A surface that mixes arginines, aspartates and small uncharged residues poses an awkward chemical problem: a binder must answer each charge locally while still fitting the shallow patches in between. Our target, the protein component of ribonuclease P from Pseudomonadota, offers such a site, and the binder is a nanobody. All structures and effects described here come from modelling, and none has been checked by experiment.

Target sequence: MPLATLKTRAEFLRVRGGSRSSSAGFTLECKPRPVSASTSAGRDGDVESSTAGRSAGPPRFGFTVTKKLGGAVRRNRIRRRLKAVVLVLAETHARRGYDYVLIARPAAFDQPFAALKNDLADAFHRVHHPRRAKRPPP

Starting nanobody: EVQLVESGGGLVQAGGSLRLSCAASGSIFDIIDMRWYRQAPGKQRELVASISDLRNIYYVDSVKGRFTISRDNAENTLYLQMNSLKPEDTAVYYCWDLIEGDYDDDYWGQGTQVTVSS

Numbering runs sequentially along each chain, without an antibody scheme. Each mutant is compared with the reference, the best design so far, which at first is the starting nanobody. Replacements are always in the binder.

We begin with D33E+G101L, for which predicted binding goes sharply down. Binder D33 in CDR1 lies near the like-charged target D119, and G101 in CDR3 only grazes target R20. The mutant has no reliable binding pose. A longer acid may worsen the repulsion, or leucine may restrict a loop that needs glycine.

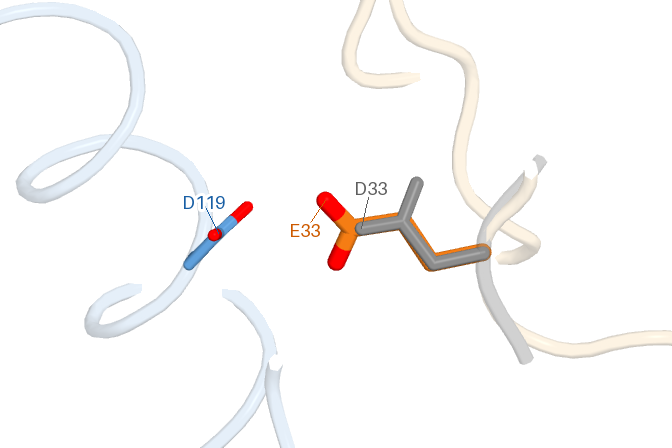
D33E near target D119, overlaid on the reference pose, with the old side chain gray, the new one orange and target residues blue. Each close-up shows one of several predicted models, with close polar atoms joined by dashes; only those that persist from model to model count as bonds in the text.

In the model, I32Q+I57S badly underperforms the reference. Binder I32 rests against target R126, while I57 in CDR2 makes a backbone hydrogen bond to target N118. No settled pose remains. Both replacements trade a branched hydrocarbon for a polar group, which could cost packing at either position.

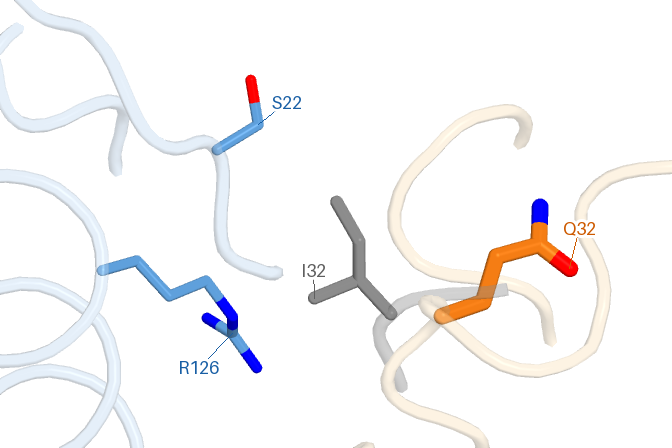
I32Q overlaid on the reference pose, with target S22 and R126.

The L98E+E100Q mutant will presumably bind much more weakly than the reference. In CDR3, L98 lies against target S22 and S23, and E100 forms salt bridges with target R131 and R132. The mutant cannot be placed with confidence, plausibly because it both charges a packing position and neutralizes the arginines' partner.

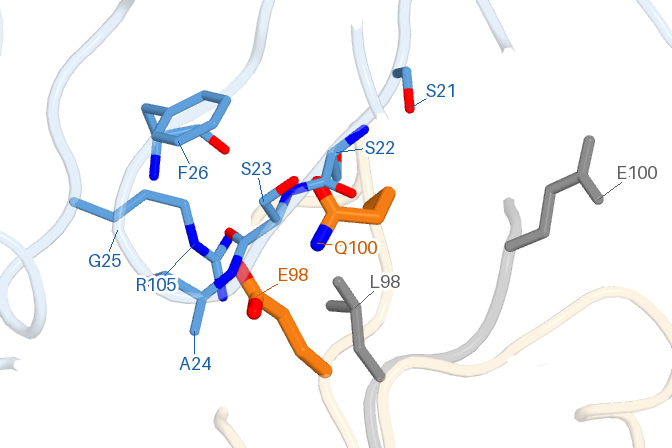
L98E+E100Q overlaid on the reference pose, with target S21 through F26 and R105.

Carrying M34R+Y103D, the binder forms a weaker predicted interaction than the reference. Neither position touches the target steadily, before or after, although binder F29 gains a contact with target P136. The contacts do not explain the loss.

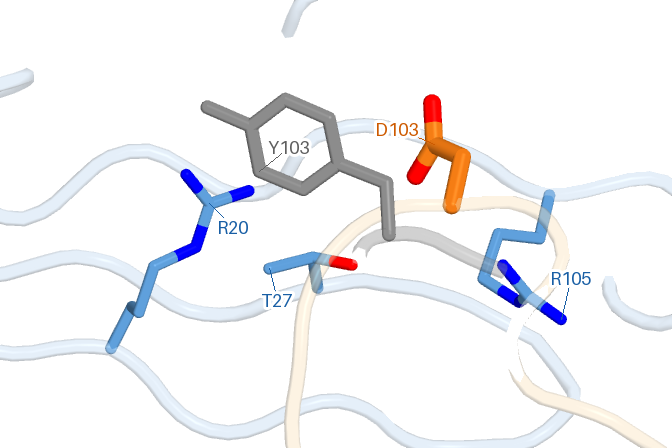
Y103D with target R20, T27 and R105.

With R35Y, the modelled interaction is severely undermined. Binder R35 in CDR1 hydrogen-bonds to target Q111 and pairs with target D119, and the tyrosine mutant finds no dependable pose. This single replacement suggests that the long, positive side chain matters, perhaps also because it offsets the neighboring charges of binder D33 and target D119.

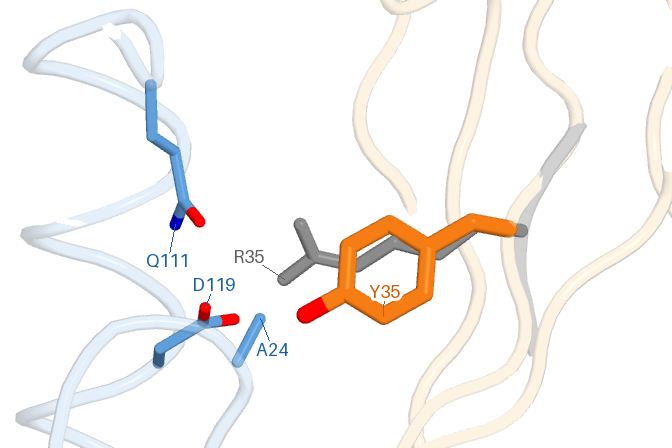
R35Y overlaid on the reference pose, with target A24, Q111 and D119.

Set against the reference, D30G+G101R is far inferior in predicted binding. Binder D30 leans on target R131 and forms a salt bridge with it, which glycine cannot do. The new R101 could also repel target R20. The pose becomes uncertain, and either change could be responsible.

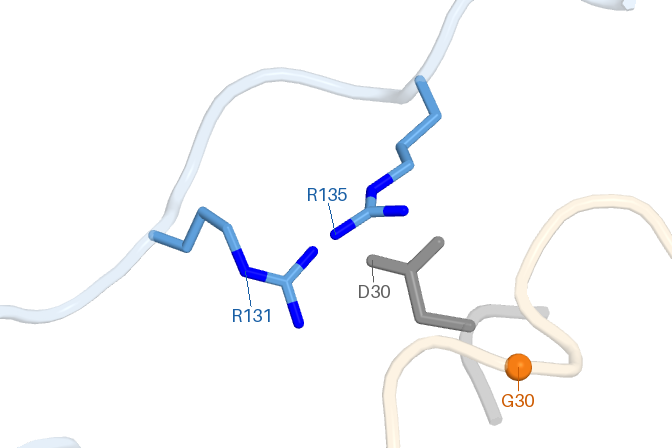
D30G overlaid on the reference pose, with target R131 and R135.

For L98I+E100R, computed binding heads steeply downward. Isoleucine reshapes the side chain facing target S22 and S23, and arginine reverses the charge facing target R131 and R132. No trustworthy pose emerges. Repulsion is the natural suspect, but isoleucine is not tested alone.

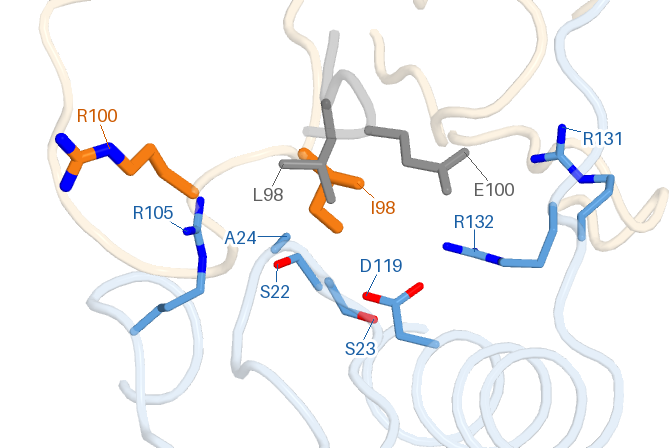
L98I+E100R overlaid on the reference pose, with target S22 through A24, R105, D119, R131 and R132.

Assessed next, F29S outperforms the reference in the model. Binder F29 in CDR1 has no steady target contact, and serine only brushes target R132. The gains appear in CDR3: E100 meets target K134, D104 forms a salt bridge with that lysine, and Y103 touches target P138. Removing the bulky ring may let the target's tail settle differently. F29S is carried forward into the new reference.

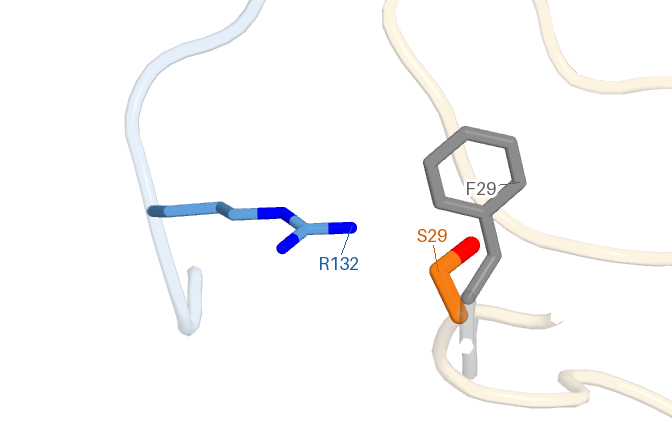
F29S with target R132.

The I32L+E100R mutant is expected to bind far more weakly than this reference. Binder I32 contacts target R126, while E100 pairs with target R131 and lies along K134. Again the pose is unreliable. The recurrence with E100R suggests that this basic stretch rejects a positive charge, leaving leucine's effect unresolved.

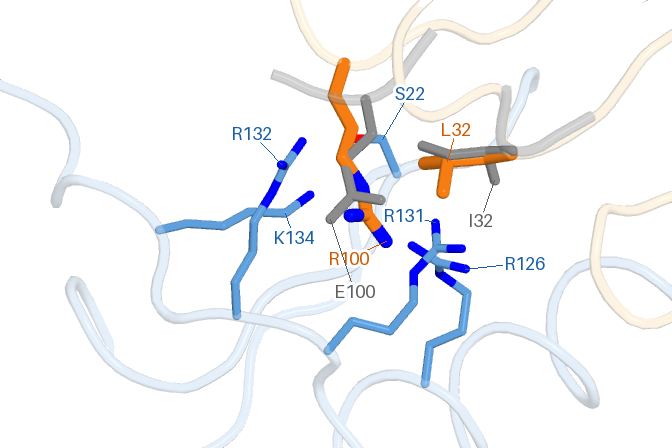
I32L+E100R overlaid on the reference pose, with target S22, R126, R131, R132 and K134.

With N56Y+Y103W, the computed interaction is much weaker than that of the reference. Binder N56 in CDR2 hydrogen-bonds to target D122, and Y103 now nestles against target R135, P137 and P138. The mutant lacks a convincing pose, possibly because one or both larger side chains crowd these contacts.

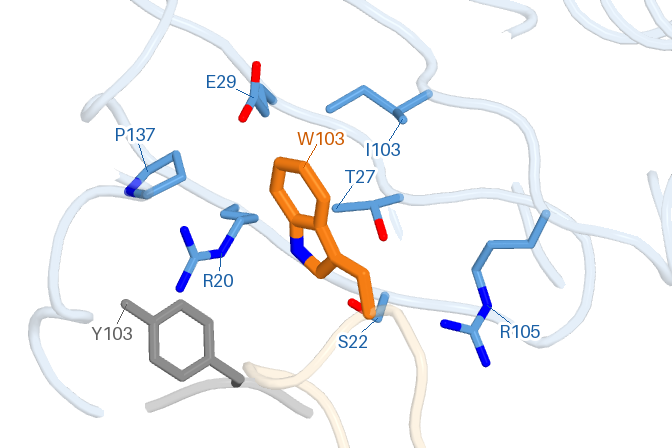
Y103W overlaid on the reference pose, with target residues including R20, R105 and P137.

Due to W96F, the predicted interaction is greatly weakened. Binder W96, at the base of CDR3, covers target A24, whereas phenylalanine yields no secure pose. Aromatic character alone seems insufficient: the larger indole may be needed to reach so small a partner or to support the loop.

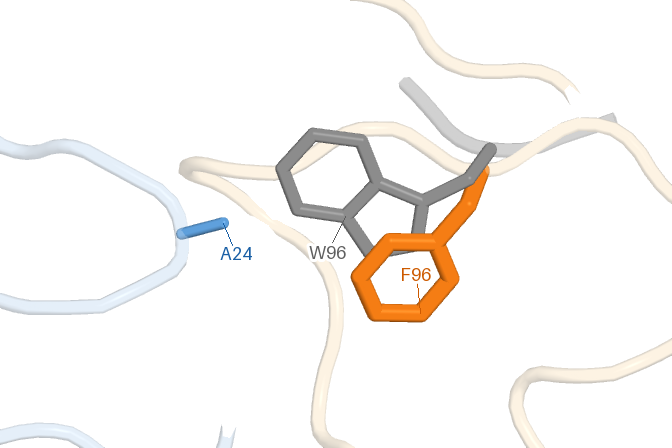
W96F overlaid on the reference pose, with target A24.

Compared with the reference, L54P+I57F comes out far inferior in modelled binding. Binder L54 fits against target D122 and H125, and the I57 backbone bonds to target N118. No clear pose survives. Proline could distort CDR2 and shorten its reach, while phenylalanine adds bulk to the same loop.

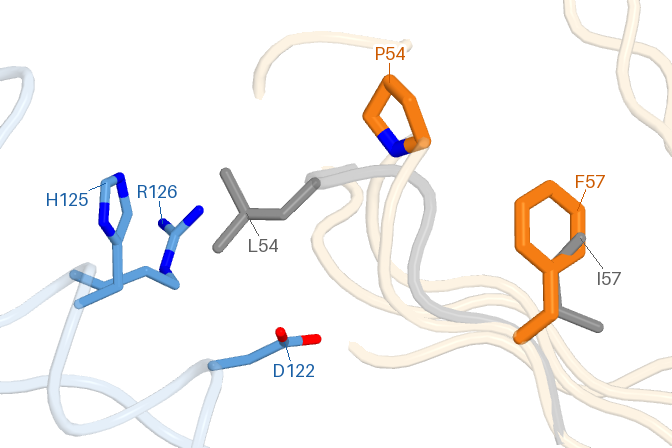
L54P+I57F overlaid on the reference pose, with target D122, H125 and R126.

For M34R+N56T, predicted binding moves upward. Binder position 34 still makes no steady contact. T56 preserves the hydrogen bond to target D122 and now rests against N118 instead of D122, so a compact, branched donor may suit this helix. The gain comes despite losing the salt bridge from binder D30 to target R131 and the contacts of E100 with K134 and Y103 with P138. Neither replacement is isolated, and both enter the reference.

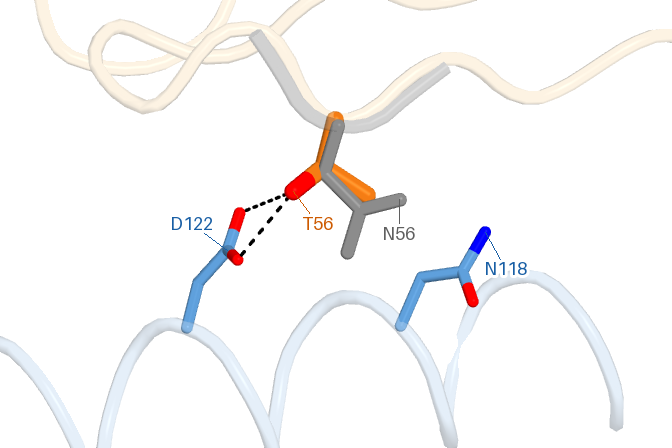
N56T with target N118 and D122.

On assessment, S52D+G101K falls far short of the reference in the model. Binder S52 hydrogen-bonds to target D122, so aspartate would set acid against acid. Lysine at 101 brings positive charge near target R20. No stable placement is found, and every mutant that replaces G101 has fared similarly, though always with a second change.

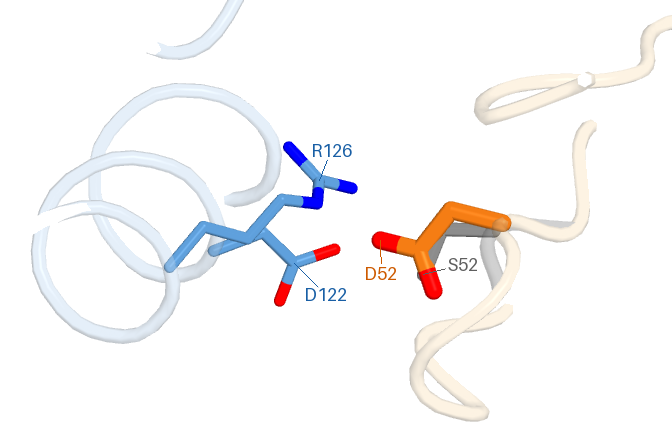
S52D overlaid on the reference pose, with target D122 and R126.

Y58N+D104N should bind much more weakly than the reference, according to the prediction. Binder Y58 in CDR2 spreads over target P112, A114 and A115, whereas D104 has no steady contact in this reference. The mutant's pose is doubtful. Losing the ring over a nonpolar patch is the likelier cause, although the pair cannot prove it.

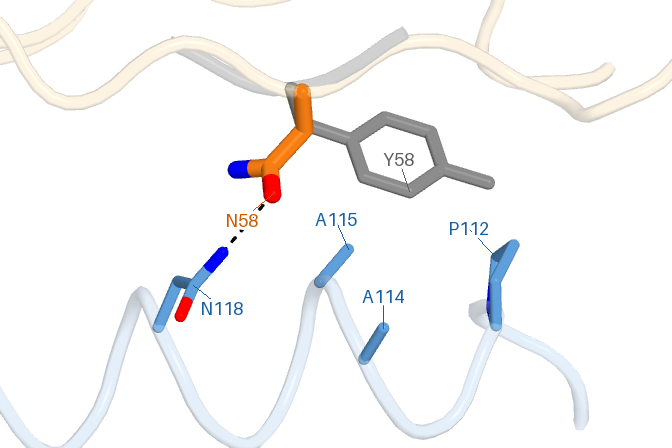
Y58N with target P112, A114, A115 and N118.

Carrying T56K+I57R, the binder makes a far weaker modelled interaction than the reference. Binder T56 touches target N118 and bonds to D122, while I57 now only skims N118. No credible pose results. A nearby target acid does not guarantee that positive charges help, perhaps because these long side chains do not fit.

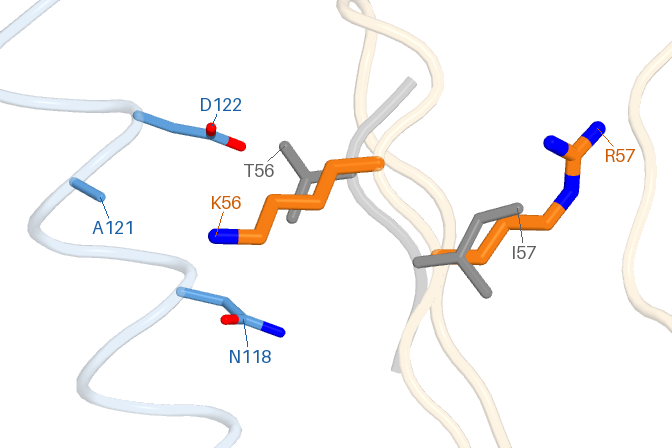
T56K+I57R overlaid on the reference pose, with target N118, A121 and D122.

Through I32L+R55G, the predicted interaction is reinforced. Binder L32 keeps the contact with target R126 and adds a backbone hydrogen bond to it, and the salt bridge from binder D30 to target R131 returns. Position 55 has no steady contact as either residue, but glycine may relax CDR2 or reduce repulsion from a basic target. The credit cannot be divided, and both replacements are kept. Leucine is evidently tolerated, which points to E100R as the problem in their earlier pairing.

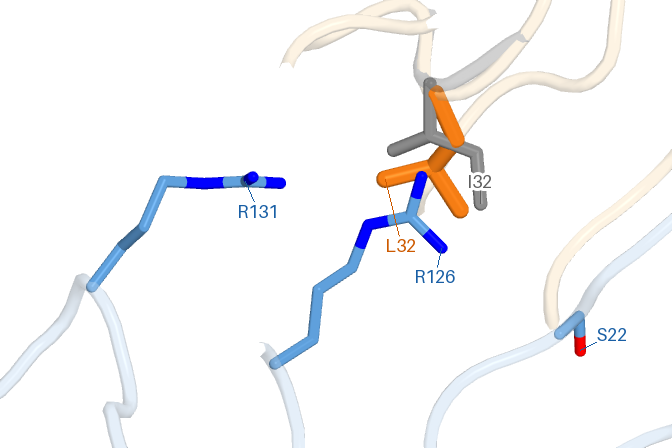
I32L with target S22, R126 and R131.

The best design overall is therefore F29S+I32L+M34R+R55G+N56T, with a confidently modelled interface and far better predicted binding than the start.

Final nanobody: EVQLVESGGGLVQAGGSLRLSCAASGSISDILDRRWYRQAPGKQRELVASISDLGTIYYVDSVKGRFTISRDNAENTLYLQMNSLKPEDTAVYYCWDLIEGDYDDDYWGQGTQVTVSS

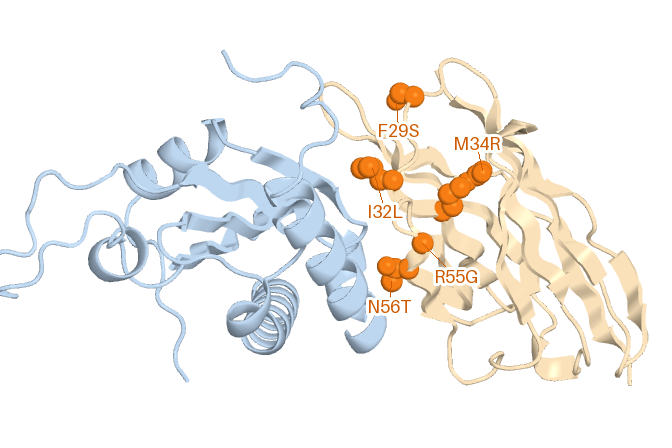
The final complex, with the target pale blue, the binder pale orange and side chains that differ from the start as orange spheres.

What does this target want? The predictions favor acids facing its arginines: binder D30 and E100 at target R131, D53 at R126 and R131, and D106 at R105. Its own acids call for other partners: binder R35 at target D119 and Q111, and the small hydroxyl side chains of S52 and T56 at target D122. Nonpolar packing comes from binder L32 at target R126, L54 at D122 and H125, Y58 over P112, A114 and A115, W96 at A24, and L98 at S22 and S23. In the final model, binder D102 and D104 add hydrogen bonds to target R20 and S22.

The clearest lessons, from single replacements, are to keep R35 and W96 and to prefer serine to phenylalanine at 29. With less certainty, the paired replacements argue against positive charge at 100, an acid at 52, long or bulky residues at 56, losing the ring at 58, and replacing I57 or G101.